Side-chain edits in a minibinder against an excinuclease ATPase subunit

This site on an excinuclease ATPase subunit posed a mixed chemical problem: a binder had to accommodate charged arginines, aromatic rings and glycine-rich loops that offered little besides backbone. All structures and effects on binding described here came from prediction and are at best plausible estimates, since nothing was measured.

Target sequence: MKLHQTLSLIAVATLALSACQSNGGSKGTDSSSSASSKGVCQQVRGDTSGGGRNVLYRCNGNAVLNSAEAQSILSGGARVQFGSADSVIKAGLITRQSANRVGKSDEETCERAFINAAKKFQDTAAKHGGSRVGNFHSYLDRKPLSGGQYMCEVGTFHGRVVMRGDIAR

Starting binder sequence: MIEVAYGFDKETGKIVLEISSDDVFVTLQFDDDKKLPIIEFYIEDGDIKDVALKYVKEMSEKYGLDYDKLKKVVEKNL

Modelled complex:
């Protein structure tokens, strides 16, 4: 019985049992509870042929906004939300933000780029007297993505996101 | 604003120049495997192709790379 190589096995929906590997190797199972953190971004396109690296991910922005890092960086500024906000001052603004990939996984790079985009909207809200950022959503290639997800392009040294949103009172 | 990085990519074994701006995110891989000692990051403005050519010129002068070869990659992709 094996219960360890959980990454592949997590793709197997019925991991509801346990057992059997017998033997030595039951190395502790570090596994059971932590796999979810690696599911924040899903690769949806591999590298393009020709030039250099450009991998495309679809990522869970809800998980990022709820993270300790995002809450630390974004605290004190306008509240950033995927849902609409009333009393809009400026609508449909777009930011493109990058993060440095050196020393980070692709997922970590995308998370930081997303936080950078949210922070940029907070700075813009402050300039316009707003306290909220509403309808915050991914807009890579002018394609809106809903549900709190975002697209992230990752090259060799940067990850990049394109976000759209509204500034509201 | 244009963000620029160049250096040696240990994962591919090749030299890379990467540019991110409002409308462009492009990673240029060069067929040159010289190990540059650091990865360098810059902020620029202006025309993206002019910026790319500036940095391949700098790379060629600083590290003894073949400018015409690097320039060809820039012109193919930008």
């Amino acid at each position: 019985m094996k219960l360890h190589q959980t990454l592949s096995l997590i793709a197997v929906a019925t991991l509801a049992l346990s057992a059997c590997q017998s033997n030595g190797g039951s190395k502790g199972t570090d596994s059971s509870s932590s796999a979810s953190s690696k599911g924040v971004c899903q690769q949806v396109r591999g590298d393009t042929s020709g030039g250099g690296r450009n991998v495309l991910y679809r990522c869970n922005g809800n998980a990022v906004l709820n993270s300790a890092e995002a809450q630390s960086i974004l605290s004190g500024g306008a509240r950033v939300q995927f849902g609409s906000a009333d009393s809009v001052i400026k609508a449909g603004l777009i930011t493109r933000q990058s993060a440095n990939r050196v020393g980070k996984s692709d997922e970590e790079t995308c998370e930081r780029a997303f936080i950078n985009a949210a922070k940029k909207f907070q700075d813009t809200a402050a300039k316009h007297g707003g306290s909220r950022v509403g309808n915050f959503h991914s807009y890579l290639d002018r394609k809106p993505l809903s549900g709190g997800q975002y697209m992230c392009e990752v090259g060799t040294f940067h990850g990049r996101v394109v976000m759209r949103g509204d500034i509201a009172r | 604003m244009i963000e620029v990085a160049y250096g040696f990519d240990k994962e591919t074994g090749k030299i890379v120049l990467e540019i991110s701006s409002d409308d462009v995110f492009v990673t240029l891989q060069f067929d040159d495997d010289k190990k540059l000692p650091i990865i360098e990051f810059y902020i620029e403005d202006g025309d993206i192709k002019d910026v790319a050519l500036k940095y391949v010129k700098e790379m060629s002068e600083k590290y003894g790379l073949d400018y015409d070869k690097l320039k060809k990659v820039v012109e193919k992709n930008l």

The 78-residue binder met the target mainly through four strands. Each mutant was made from, and compared with, the best design so far, called the baseline. All edits refer to binder residues.

The F25->Y, Q29->M mutant probably bound the target far worse. In the third strand, binder F25 had rested against target E153, V154, G155, H158 and R160, whereas binder Q29 had only grazed target G51 and G52. The mutant could not be placed reliably. An added hydroxyl may have suited the ring's surroundings poorly, although the methionine could also have contributed.

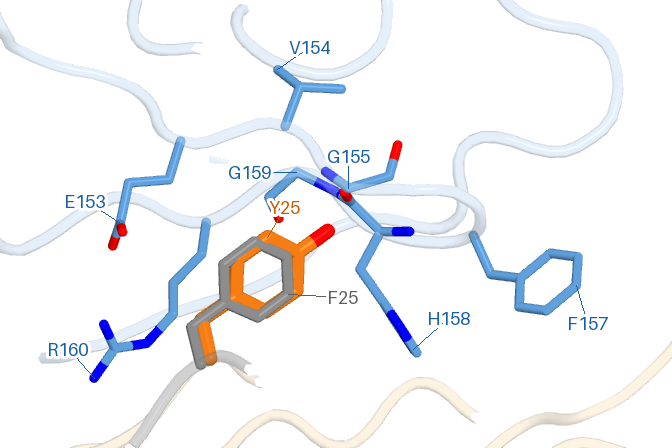
F25->Y overlaid on the earlier pose near target E153, V154, G155 and R160, with the old side chain gray, the new one orange and target residues blue. Each close-up shows one of several predicted models, with close polar atoms joined by dashes; the text goes by what most predictions agree on, which may be fewer bonds.

T27->N with I39->Y greatly strengthened predicted binding, and both edits entered the baseline. Like the threonine, binder N27 touched target G52 and hydrogen-bonded to the R53 backbone, but it added bonds to the target backbone at G52 and T156. An amide can both donate and accept hydrogen bonds, which plausibly suited these loops. In the fourth strand, binder Y39 kept contact with target F157, lost V102 and hydrogen-bonded to H158. The pose shifted, bringing binder M1, E3 and S20 to target R96. Neither edit could be credited alone.

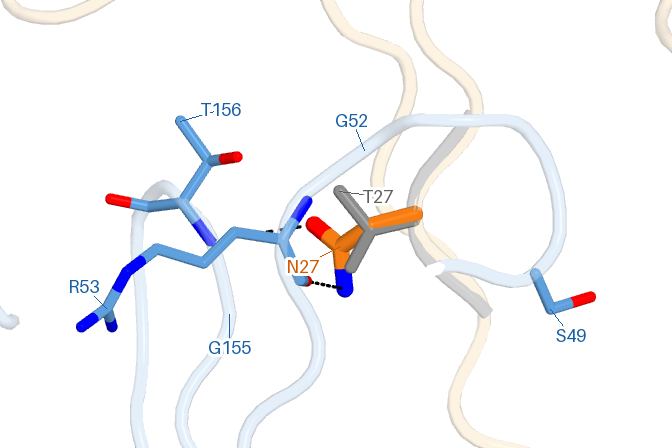
T27->N near target G52, R53 and T156, with the old binder overlaid on the new pose.

After A5->F and K54->R, predicted affinity was lower. In the first strand, binder F5 reached target H158 as well as F157, which alanine had already touched; helical position 54 made no lasting contact in either form. The larger ring may have displaced the binder, whose F25 lost its contacts with target N54 and V154.

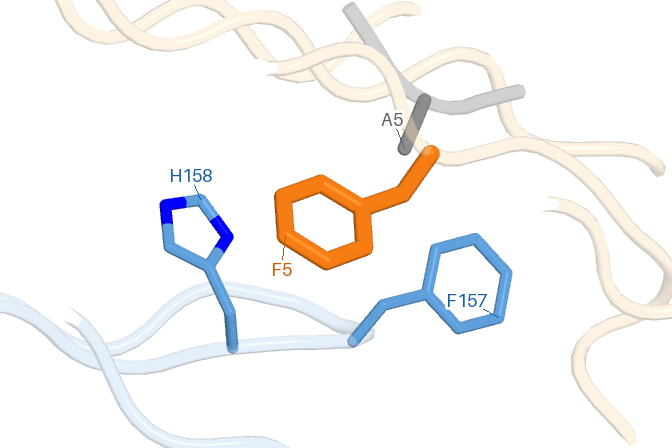
A5->F beside target F157 and H158.

After L28->D and Y42->Q, the binder likely bound much more loosely. Binder L28 had only brushed target G50 and G52, and binder Y42 had no stable partner, so the contacts did not explain why no dependable pose emerged. Replacing two large, mostly hydrophobic strand residues with polar ones may have disturbed the binder's own fold.

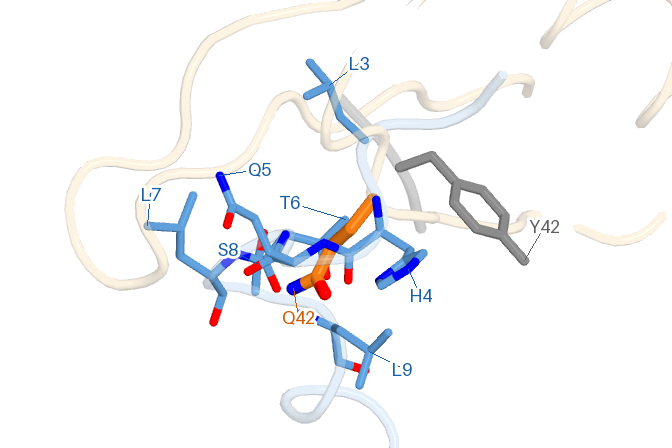
Y42->Q overlaid on the earlier pose, with target L3 through L9.

With G7->V and F41->D, computed affinity fell sharply relative to the baseline. Binder G7, in the first strand, had lain just within reach of target F157, and binder F41, in the fourth, had leaned on target H158. The mutant's placement was uncertain. Crowding by valine and the exchange of an aromatic surface for a charge were both possible causes.

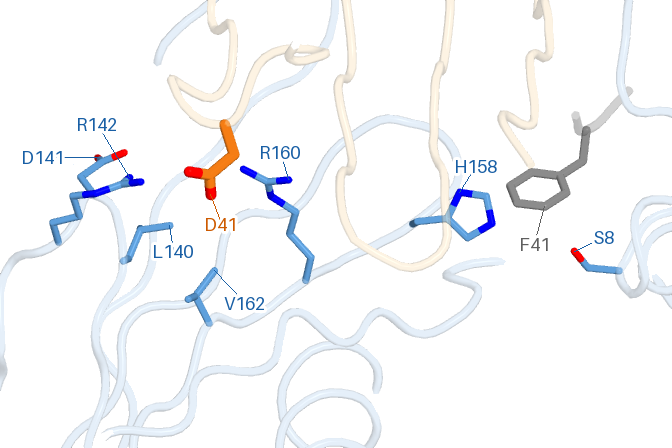
F41->D overlaid on the earlier pose, with target R142, H158 and R160.

E11->W and N27->T made the binder a much poorer predicted partner. Binder loop residue E11 had formed a salt bridge with target R101, which tryptophan could not reproduce, and the return to threonine removed the amide between two target loops. No trustworthy pose remained to show which loss mattered more.

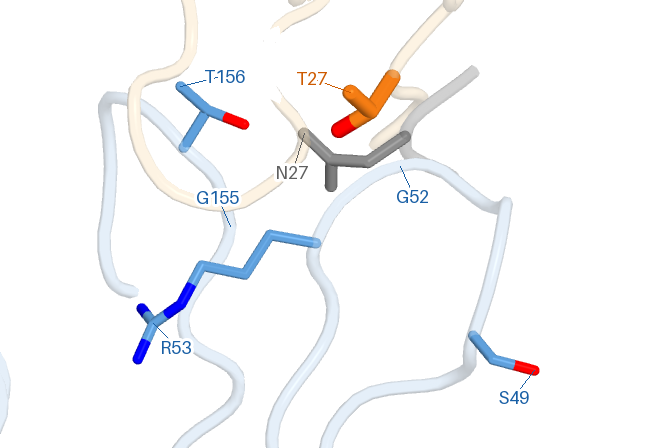
N27->T beside target G52, R53 and T156.

The V16->T, S20->E mutant probably bound far worse. In the second strand, binder E20 replaced serine's hydrogen bonds to target R96 and R160 with salt bridges, while binder T16 kept contact with target F157 but lost T156. The binder shifted, giving up a salt bridge to target R142 and backbone hydrogen bonds to R160 and N54. The new charge pairs apparently did not repay these losses.

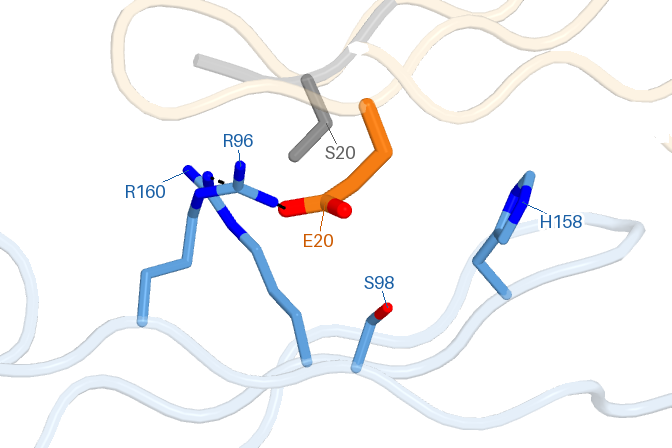
S20->E beside target R96, S98, H158 and R160.

G7->N with D22->N greatly weakened modelled binding. Binder D22, in a loop, had paired with target R96, and asparagine retained its approximate shape without its charge. The other edit put a side chain where glycine had skimmed target F157. Either lost attraction or added bulk could have accounted for the lack of a well-defined complex.

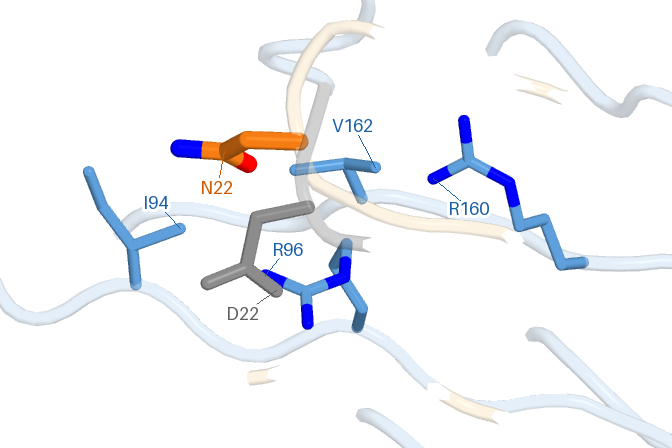
D22->N with target I94, R96, R160 and V162.

After K10->M and N27->L, expected affinity was much lower. Binder loop residue K10 had made no persistent contact, so suspicion fell mainly on position 27. Leucine resembles asparagine in size, but its side chain could not hydrogen-bond to the target backbone at R53 and T156. The mutant gave no reliable pose with which to check this inference.

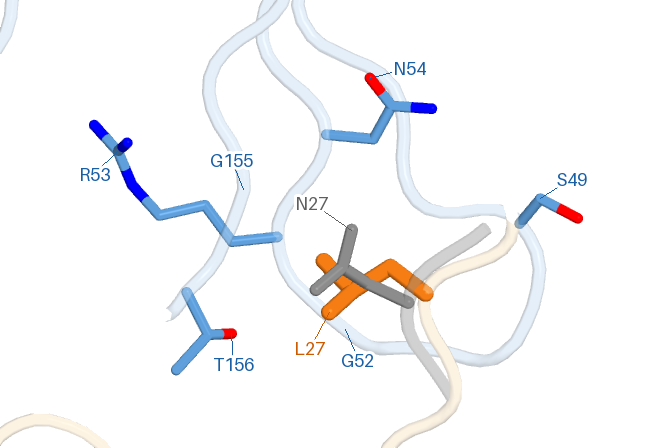
N27->L overlaid on the earlier pose near target G52, R53 and T156.

After F25->Y and F41->D, the binder likely held the target far more loosely. Binder Y25 hydrogen-bonded to the target R53 backbone and lay against N54 and R160, leaving the E153 to G155 stretch that phenylalanine had covered. Binder D41 lost touch with target H158, and in the shifted pose binder N27 lost its backbone pairing with target G52. Both edits had now appeared in two unfavorable mutants, though never alone.

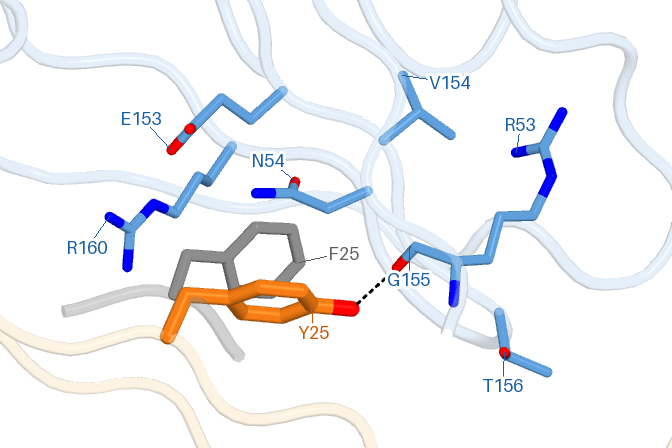
F25->Y with target R53, N54, E153, V154 and R160.

With V24->K and Y39->I, predicted affinity increased relative to the baseline, and both edits were carried forward. Binder loop position 24 lost its backbone hydrogen bond to target R160, and the restored I39 kept neither of tyrosine's contacts with target F157 and H158. These local losses did not explain the gain. It may have come from the shifted pose, in which binder L28, I38 and E40 engaged target G50, F157 and H158, respectively.

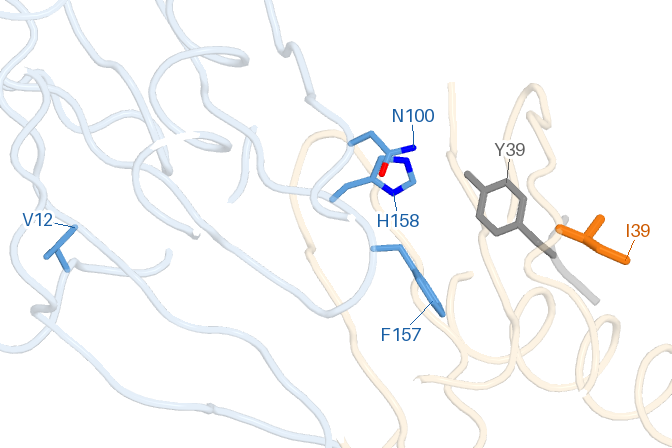
Y39->I with target N100, F157 and H158.

E11->R and E44->F were predicted to make the binder bind far worse. Binder R11 hydrogen-bonded to the target G155 backbone, but placed a positive charge beside target R101, formerly a salt-bridge partner. Binder loop position 44 had no steady contact before or after. Repulsion was therefore the likelier cause of a shift that cost contacts with target G50, N54 and H158.

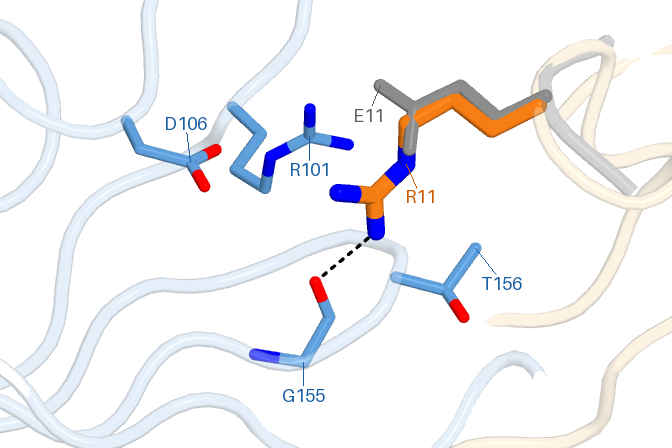
E11->R near target R101 and G155, with the old binder overlaid on the new pose.

The E11->D, N27->H mutant probably bound much less well. Binder D11 kept the negative charge but no longer engaged target R101, suggesting that aspartate was too short. Binder H27 lay against target S49, G52 and N54 and still bonded to the R53 backbone, but lacked asparagine's hydrogen bonds to G52 and T156. Geometry appeared to matter as well as polarity, although the two effects were not separated.

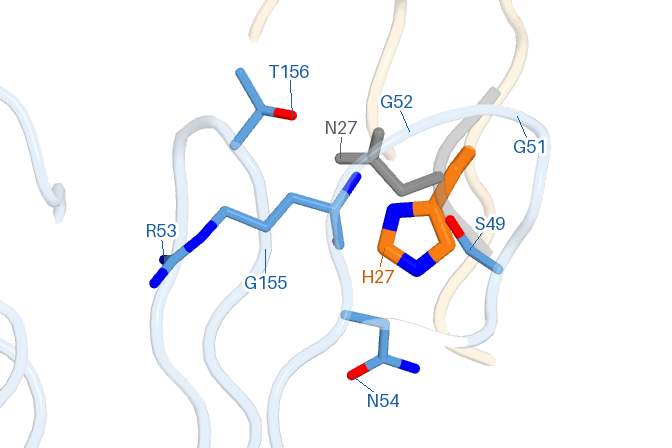
N27->H among target S49, G52, R53, N54 and T156.

I38->T with E40->I weakened predicted binding. Binder loop residue T38 still touched target F157, but I40, in the fourth strand, only grazed target N100 and H158, whereas glutamate had hydrogen-bonded to the histidine. Binder L28 and N77 also lost their packing against target G50. The missing hydrogen bond was a plausible cause, as was the less hydrophobic side chain at position 38.

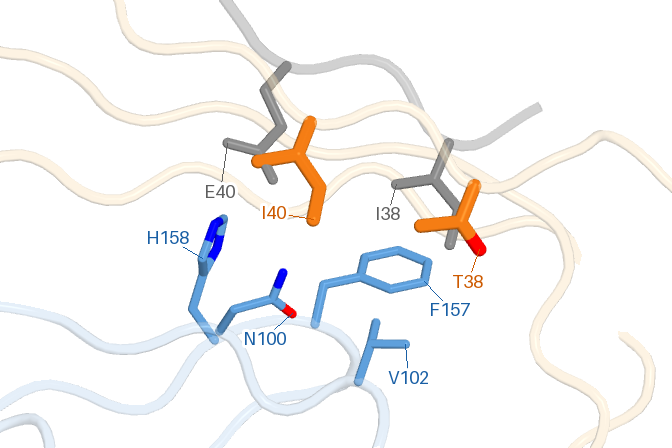
E40->I and I38->T with target N100, V102, F157 and H158.

After E11->L and F25->E, computed affinity was far lower. Leucine could not maintain the salt bridge to target R101, and glutamate put a negative charge in place of a ring that had lain against acidic target E153 and nonpolar V154. Either change could have been costly, and no convincing bound arrangement was found.

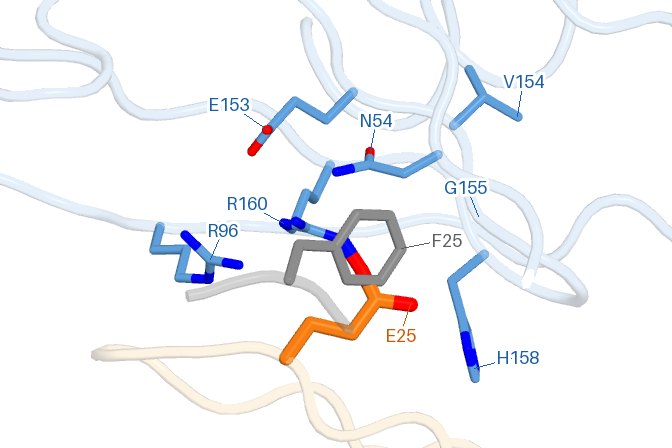
F25->E with target E153, V154, G155 and R160.

After D9->N and E18->N, the binder likely bound far less tightly. Binder D9, in the first strand, had touched target T156. Binder E18, in the second, had hydrogen-bonded to the target backbone at T156, F157 and H158, and to the H158 side chain. A carboxylate is well suited to gathering consecutive backbone NH groups, which a shorter, neutral amide probably could not do. The mutant's position remained unresolved.

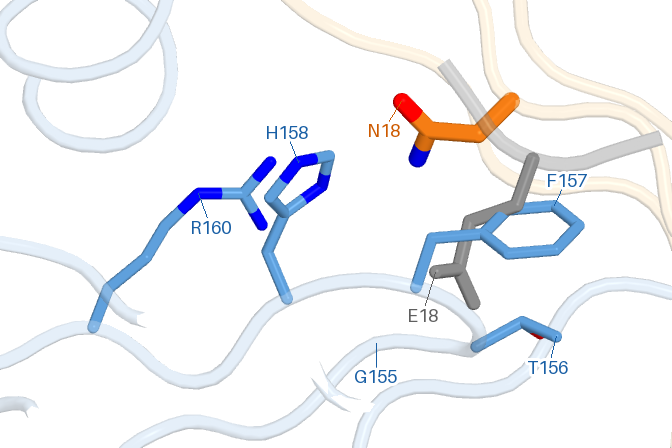
E18->N beside target T156, F157 and H158.

With E11->D and E18->R, modelled affinity dropped steeply relative to the baseline. The first edit again shortened the acid facing target R101. The second put a long, positive hydrogen-bond donor where glutamate had presumably accepted bonds from target T156 to H158. That mismatch was a reasonable explanation, but the complex was too uncertain to confirm it.

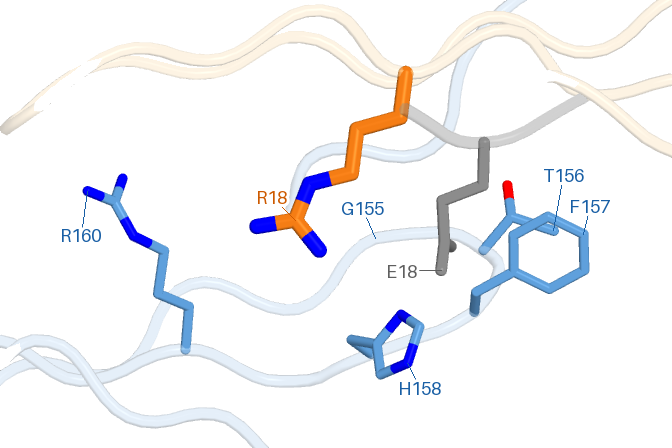
E18->R with target T156, F157, H158 and R160.

The best design overall was the V24->K, Y39->I mutant, which had a confidently modelled interface and was predicted to bind far better than the start. Because position 39 had reverted, it differed from the starting binder only by V24->K and T27->N.

Final binder sequence: MIEVAYGFDKETGKIVLEISSDDKFVNLQFDDDKKLPIIEFYIEDGDIKDVALKYVKEMSEKYGLDYDKLKKVVEKNL

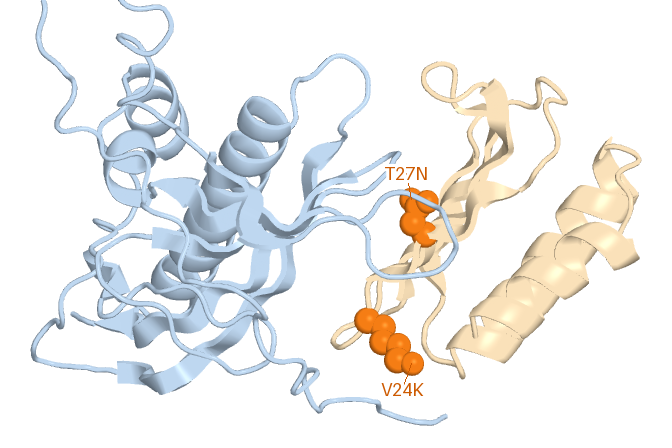
The final complex, with the target pale blue, the binder pale orange and the side chains that differ from the start as orange spheres.

Taken together, the predictions favored a binder that satisfied the target's loop backbone with well-fitted polar groups: asparagine at binder position 27 for target G52, R53 and T156, and glutamate at 18 for target T156 to H158. They favored phenylalanine at 25 against target E153 to G155 and R160, and glutamate at 11, long enough to reach target R101. Binder E3, S20 and D22 supplied acids and a small hydroxyl around target R96, binder A5, V16 and I38 gave target F157 aliphatic neighbors, and binder E40 offered target H158 a hydrogen bond.

Because edits came in pairs, each preference remained an inference. The predictions argued against shortening, neutralizing or reversing the interface acids, adding polarity at binder positions 16, 25, 28 or 41, and adding bulk at 5, 7 or 20. They also disfavored gaining a local contact, even a salt bridge, at the expense of the fit around binder F25 and N27.